# A two-helix minibinder against a ferritin/DPS protein

A glycine, the one residue with no side chain, lies among the larger residues on a helical face of the target, a ferritin/DPS domain-containing protein from Cyanophyceae. A 66-residue minibinder lays two helices across this face.

Target sequence: MFDHKGNGRTINIGLTEQQRHGVMNLLNQDLADANVLLVKTKKYHWDVVGPQFRTLHKLWEEHYQKLTINIDKIAERIRTLGCYPTGTMAGFLSLATLKEHSDKIPTATKMVTQLVEDHEQIIRNLRNHIDQCSQEFHDQGSADFLTELMEKHEEMAWMLRSFIEGEAVEPDGKKQPAATKVPVGV

Starting binder: DYEKVEALSNELQKISAALTAARSAPVDGSLTQAEKDAEIARTTEAYRKVFKKYWAALEKYQKENQ

Structure prediction before any mutation:
Amino acid sequence: MFDHKGNGRTINIGLTEQQRHGVMNLLNQDLADANVLLVKTKKYHWDVVGPQFRTLHKLWEEHYQKLTINIDKIAERIRTLGCYPTGTMAGFLSLATLKEHSDKIPTATKMVTQLVEDHEQIIRNLRNHIDQCSQEFHDQGSADFLTELMEKHEEMAWMLRSFIEGEAVEPDGKKQPAATKVPVGV
Amino acid sequence: DYEKVEALSNELQKISAALTAARSAPVDGSLTQAEKDAEIARTTEAYRKVFKKYWAALEKYQKENQ
């Protein structure tokens, strides 16, 4: 968590120590959420049953592999800034905005819905952290890095949302039946 | 001390979550754009104030633990 100074040298990359620590705080929360989502995605990959089993089982394998890569990149960005990432399960749970899954095994549809909501929460967090990196801490490199992560989460959410075929999201995020979409207007 | 740094870090997380919520809130019949902008500004200022305290506490802790 604290900055490392070796042999009296400071990191001279155009960011103050305060700016680098401010960004590290944001990235540590993103790291924690990514780890919670990884565990949930693996659990549902193991548990899923039903007619979509083969497709979801394979998709979630691809997703947790992507999440594993993203986790490493977040931690290494923190290290690049001269900071240390959190690396304990307790630390992840303390920092995360996502809630762990319950002990009860949900239906495949509920699994998909829960993971979509988690990706969407991460996307909203990243959108705010991008703004803070840029406007509060003047770290355009971290803002660009987080933008790329946000786009990856948007793609994964889209892939998952497609399994809820026939249900449309209302203009403010509410679901509506695909067969009864009401026209807007008069 | 370390406990003070940790408490301020936890406060920053709460304010960051509030800022995320404020930025994501839809403008509808129960919230105007002006009200949303005011909440974002208020929450941003709260984050800045607590971050200043956090940084001061962190510097003190690091100096005492060299």

All structures and binding outcomes here are computed predictions, and none has been checked by experiment.

## Helix 1 near target Arg124

The first mutant changes binder Thr20, which rests against target Arg124 and Asn125, to Leu. It shows reduced predicted binding. Leu20 adds target Asn128, but binder Arg23 and Ser24 lose packing, so the larger side chain may crowd its neighbours.

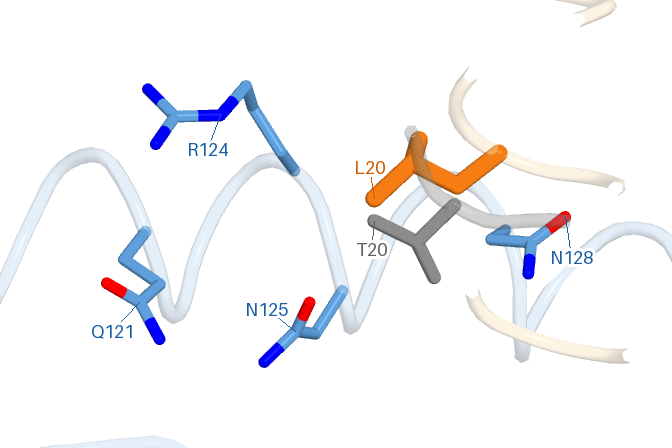
Thr20 to Leu beside target Arg124, Asn125 and Asn128, with the old side chain gray, the new one orange and target residues blue. Here and below, any dashes link polar atoms that lie close in one sampled model; the text follows the consensus of the predictions, so the two can differ.

Thr20 to Ser comes with Gln62 to Tyr, at a helix 2 position touching target Phe2. Predicted affinity turns out about the same. Ser20 hydrogen-bonds to the target Arg124 backbone and binder Ser16 gains bonds to target Asn128 and Gln132, while Tyr62 only grazes target Met1. Gains and losses may cancel.

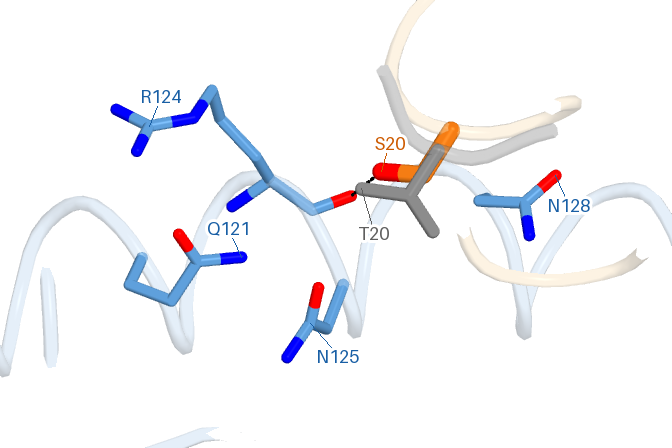
Thr20 to Ser, with target Arg124, Asn125 and Asn128.

## Helix 2 over target Gly22, and the flanking contacts

Phe51 to Gln and Tyr54 to Leu replace two rings, the first covering target Gln18, Gly22 and Phe137, the second meeting target Asn25. Relative to the start, the pair seems to strongly disfavor modelled complex formation. No reliable pose emerges, plausibly because aromatic packing is lost.

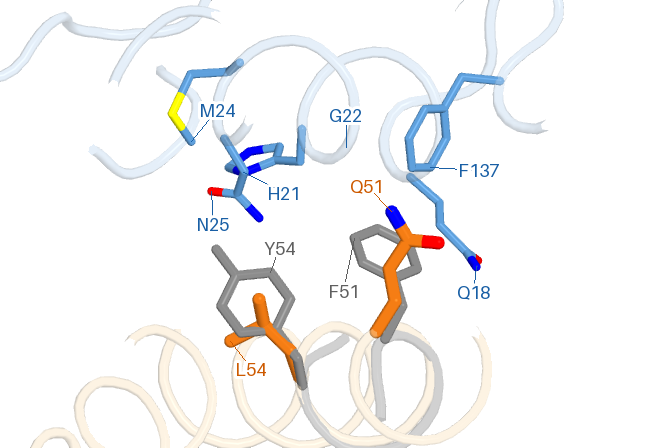
Phe51 to Gln and Tyr54 to Leu, overlaid on the earlier pose near target Gly22, Asn25 and Phe137.

Phe51 to Asn is paired with Arg23 to Thr, where the arginine bonds to target Asn128 and forms a salt bridge with target Asp131. This mutant shows sharply reduced predicted binding and cannot be placed with confidence. Either shortened side chain could be responsible.

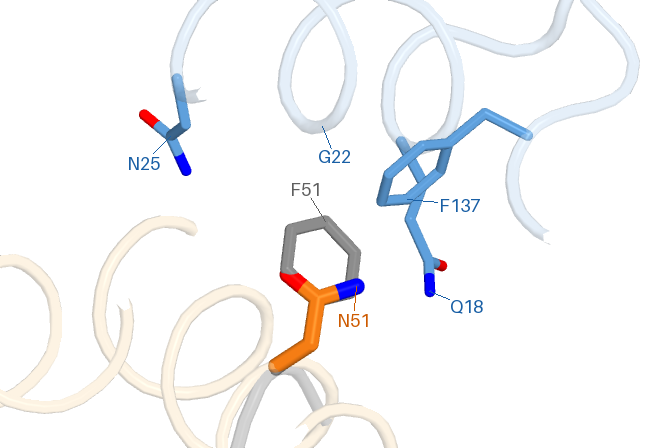
Phe51 to Asn, overlaid on the earlier pose near target Gln18, Gly22 and Phe137.

Next come Leu19 to Tyr, Arg48 to Pro and Tyr61 to Arg. Leu19 lies against target Asn128 and Gln132, Arg48 pairs with target Glu136, and Tyr61 touches target Phe2. Computed affinity turns out far lower, with no dependable pose. Proline may disturb helix 2 besides removing the charge, though its effect is not isolated.

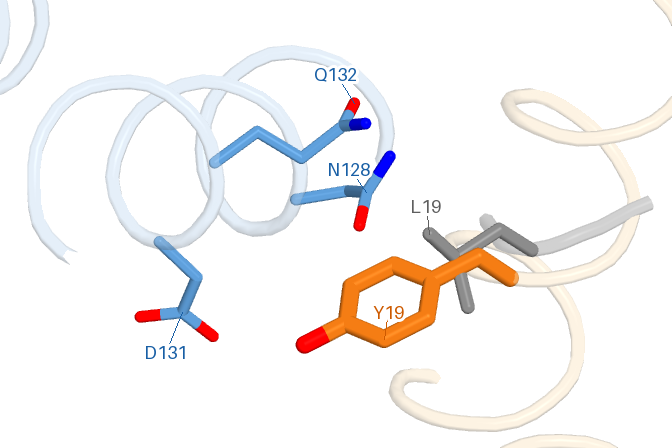
Leu19 to Tyr, overlaid on the earlier pose near target Asn128, Asp131 and Gln132.

Another mutant combines Ser16 to Asn, Trp55 to Phe and Gln62 to Asp. Ser16 skims target Gln29, Asn128, His129 and Gln132, Trp55 covers target Glu17, Gln18 and His21, and Gln62 meets target Phe2. Modelled complex formation seems essentially unaffected. Phe55 keeps the same partners and Asn16 bonds to target Gln132, a possible gain offset by Asp62 approaching the like-charged target Glu17.

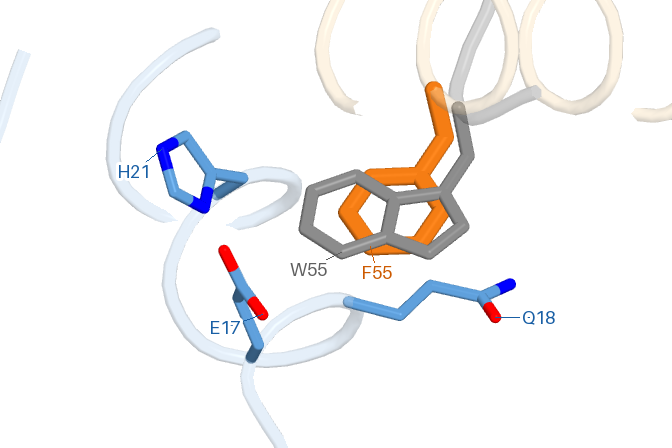
Trp55 to Phe, with target Glu17, Gln18 and His21.

Phe51 to Leu, alone, puts a branched side chain in place of the ring over target Gly22. The mutant shows greatly reduced predicted binding and no trustworthy pose. Hydrophobicity is apparently not enough: a flat ring probably fits the space above the glycine in a way leucine cannot.

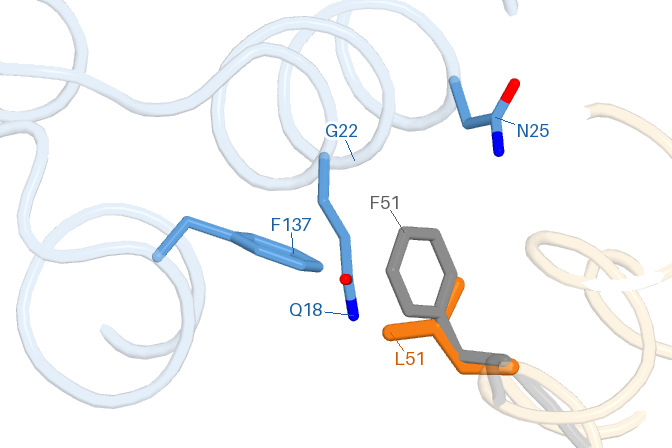
Phe51 to Leu, overlaid on the earlier pose near target Gln18, Gly22 and Phe137.

Phe51 to Tyr accompanies Val5 to Leu, at a position just brushing target Phe2. Predicted affinity turns out much lower, and placement is uncertain. The patch around target Gly22 may lack room for a hydroxyl, although Leu5 could contribute.

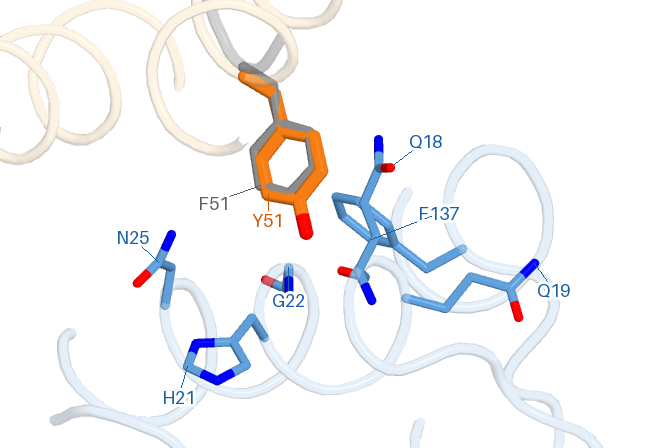
Phe51 to Tyr, overlaid on the earlier pose near target Gln18, Gly22 and Phe137.

## Target Glu136 and the middle of the face

Ser9 to Trp and Arg48 to Lys alter a faint contact with target Met1 and the salt bridge to target Glu136. Together they seem to strongly disfavor the modelled complex. Trp9 reaches target Phe2, Met24, Asn25 and Leu95, but binder Tyr54 leaves target Asn25 and Lys48 hardly reaches the glutamate. Crowding or the lost bridge may outweigh the new packing.

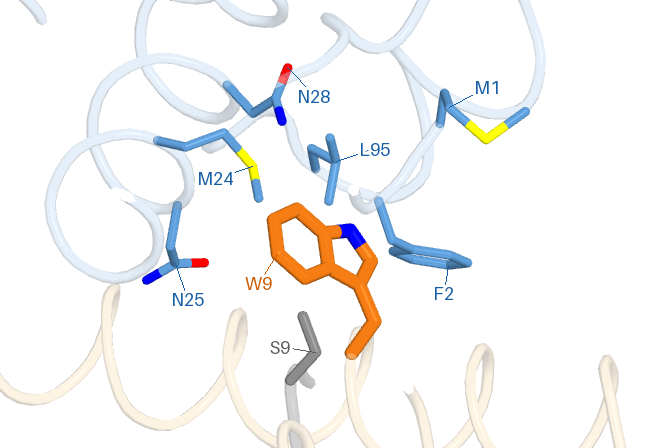
Ser9 to Trp, with target Phe2, Met24, Asn25 and Leu95.

Arg48 to Glu reverses the charge facing target Glu136, alongside Phe51 to Tyr over target Gly22. The mutant shows far weaker predicted binding, without a credible pose. Charge repulsion and the added hydroxyl are both plausible causes.

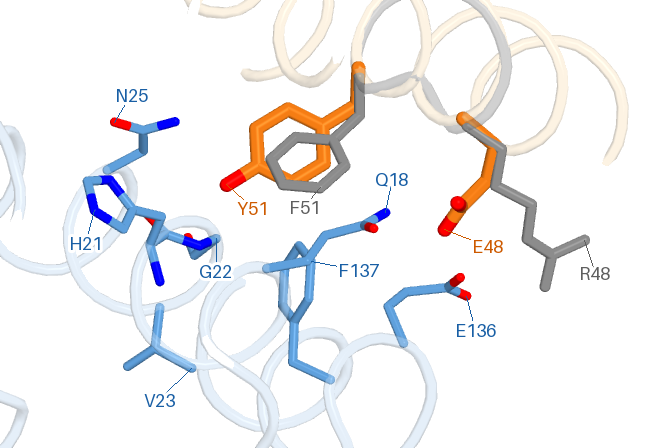
Phe51 to Tyr and Arg48 to Glu, overlaid on the earlier pose near target Gly22, Glu136 and Phe137.

## Helix 1 along target Gln29 and Gln132, and the rim at Phe2

Ser16 to Asn now appears alone, replacing the serine's loose contacts around target Gln132. Predicted affinity turns out higher, and this becomes the best design so far. The longer amide hydrogen-bonds to that glutamine, which likely outweighs binder Tyr54 losing target Asn25.

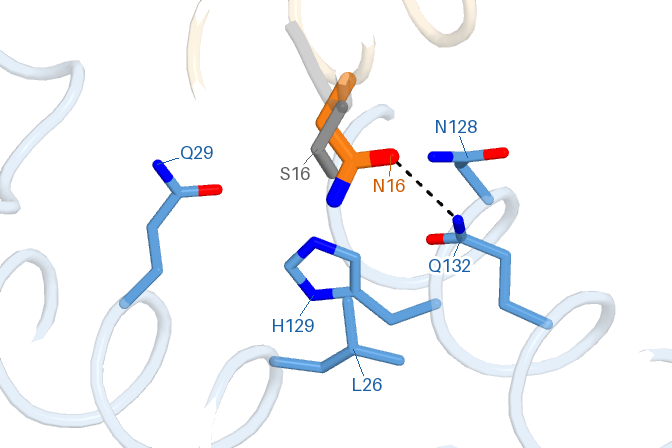
Ser16 to Asn, with target Gln29, His129 and Gln132.

On that background, Asn16 to His, Thr20 to Ser and Arg48 to Asn change the partners of target Gln132, Arg124 and Glu136, respectively. The trio seems to heavily disfavor modelled complex formation, leaving the pose unresolved. Ser20 is tolerated in an earlier mutant, so suspicion falls on the other two.

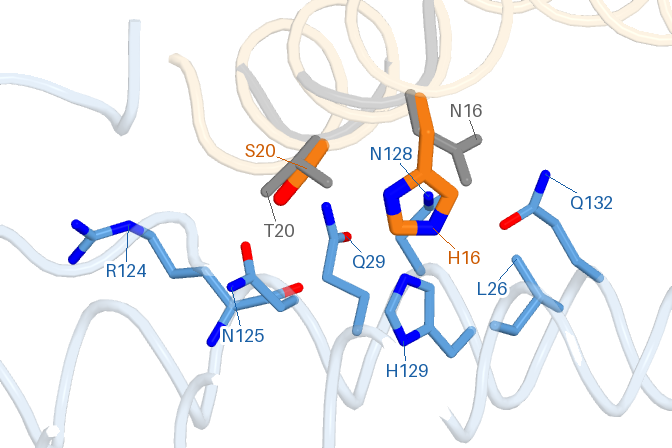
Asn16 to His and Thr20 to Ser, overlaid on the earlier pose near target Arg124, Asn128 and Gln132.

Gln13 to Ala comes with Leu58 to Tyr. In the best design so far, Gln13 only skirts target Gln29, Ser94 and Leu95, and Leu58 rests on target His21. The mutant shows improved predicted binding, and both replacements are carried forward. Ala13 sits against target Leu95, with a backbone hydrogen bond to target Gln29. Tyr58 spans target Phe2 and His21 and bonds to target Glu17, while binder Tyr2 and Val5 close on that phenylalanine. A snugger helix 1, the larger ring or both may help.

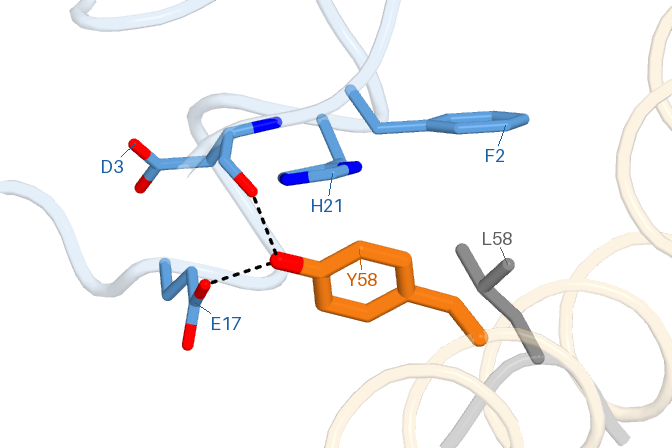
Leu58 to Tyr, with target Phe2, Glu17 and His21.

Ala13 to Thr, Asn16 to Ser and Trp55 to Gly change residues facing target Leu95, Gln132 and the Glu17 to His21 stretch. Computed affinity turns out far lower. Thr13 keeps the alanine's contacts and Ser16 bonds to target His129, but Gly55 makes almost no contact and binder Tyr58 loses its hydrogen bond. Trading a broad ring for flexible glycine is the likeliest cause.

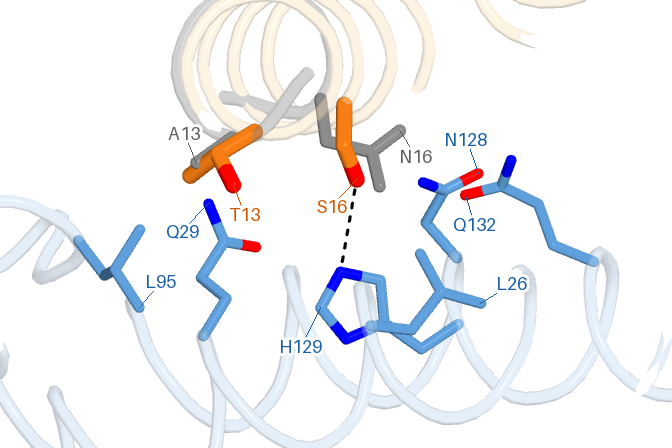
Asn16 to Ser and Ala13 to Thr, with target Gln29, Leu95 and His129.

Ala13 to Asp and Asn16 to Met revisit the contacts with target Gln29, Leu95 and Gln132. They seem to strongly disfavor the predicted complex, and no pose is reliable. A charge beside leucine and the loss of a hydrogen-bonding amide could each be costly.

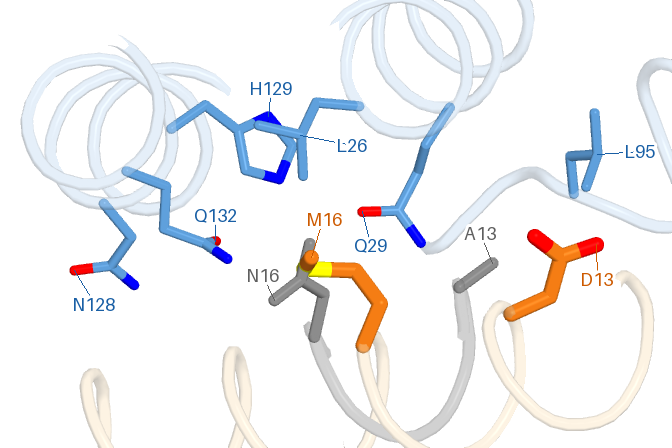
Asn16 to Met and Ala13 to Asp, overlaid on the earlier pose near target Gln29, Leu95 and Gln132.

Asn10 to Ile, Asn16 to Ser and Arg23 to Lys replace residues bonded to target Ser94, Gln132 and Asp131, respectively. The mutant shows improved predicted binding and becomes the best design so far. Ile10 leans on target Ser94, Ser16 bonds to both target His129 and Gln132, and Lys23 keeps the salt bridge while adding a bond to target Asn128. Since Asn16 outranks serine in the starting background, the gain may come from the other replacements or from serine's changed surroundings.

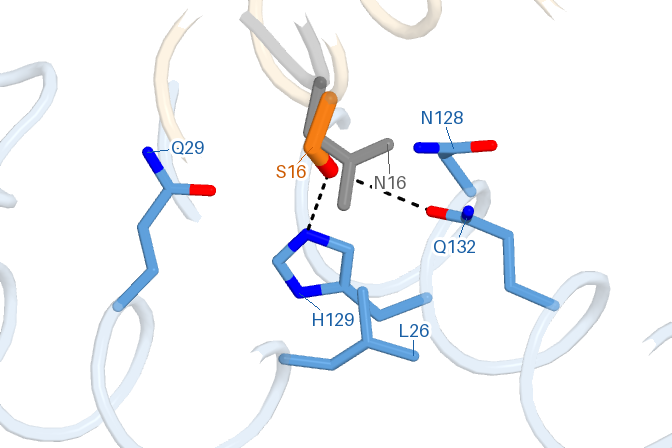
Asn16 to Ser, with target Asn128, His129 and Gln132.

## The target's N-terminus and Phe137

Glu6 to Gln neutralizes a binder residue that just reaches target Met1. Predicted affinity turns out about unchanged, and the replacement is not kept. Gln6 has no lasting target contact, suggesting a peripheral position.

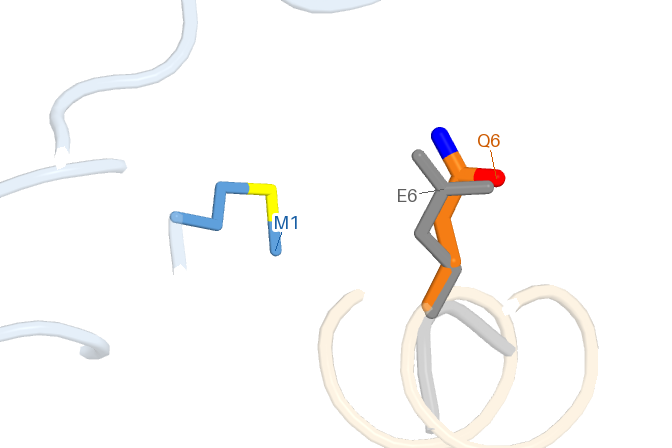
Glu6 to Gln, with target Met1.

Arg48 to Lys and Phe51 to His alter the bridge to target Glu136 and the ring over target Gln18, Gly22 and Phe137. Relative to the best design so far, they seem to greatly disfavor modelled complex formation. Lys48 finds no steady partner, His51 merely brushes target Gln18, and the binder shifts, losing contacts at its positions 9, 10 and 13. The original pair probably helps hold both helices in register.

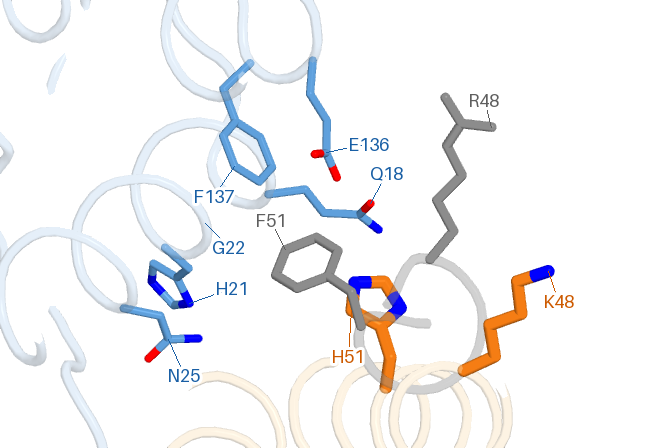
Phe51 to His and Arg48 to Lys, with target Gln18, Gly22, Glu136 and Phe137.

## The whole interface

The best design overall carries Asn10 to Ile, Gln13 to Ala, Arg23 to Lys and Leu58 to Tyr, with position 16 back at serine. It ranks far above the start, with a confidently predicted interface.

Final binder: DYEKVEALSIELAKISAALTAAKSAPVDGSLTQAEKDAEIARTTEAYRKVFKKYWAAYEKYQKENQ

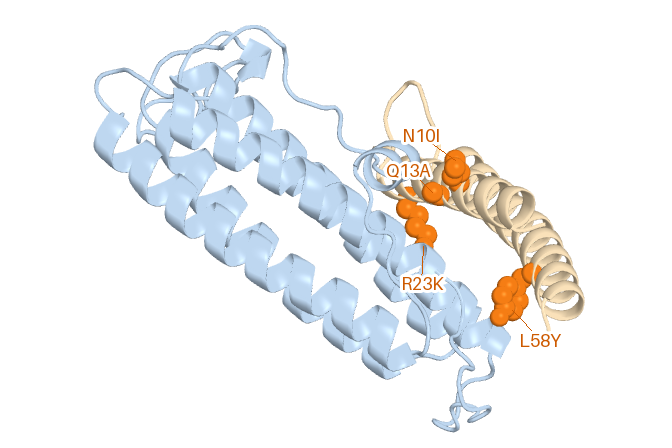
The final complex, with the target pale blue, the binder pale orange and side chains that differ from the start as orange spheres.

On binder helix 2, the predictions favor Phe51 over target Gly22 and Phe137, Arg48 reaching target Glu136, and aromatic rings at 54, 55 and 58 around target His21. Every mutant altering 48 or 51 fares far worse, though only Phe51 to Leu is tested alone.

On binder helix 1, they favor a small residue at 13 against target Leu95, a compact hydrogen-bonding side chain at 16 near target Gln132, Thr or Ser at 20, and a positive charge at 23 for target Asp131. They argue against leucine at 20 or 51 and, less certainly because those replacements come in combination, against glycine at 55, tryptophan at 9 and acidic residues at 13 or 48.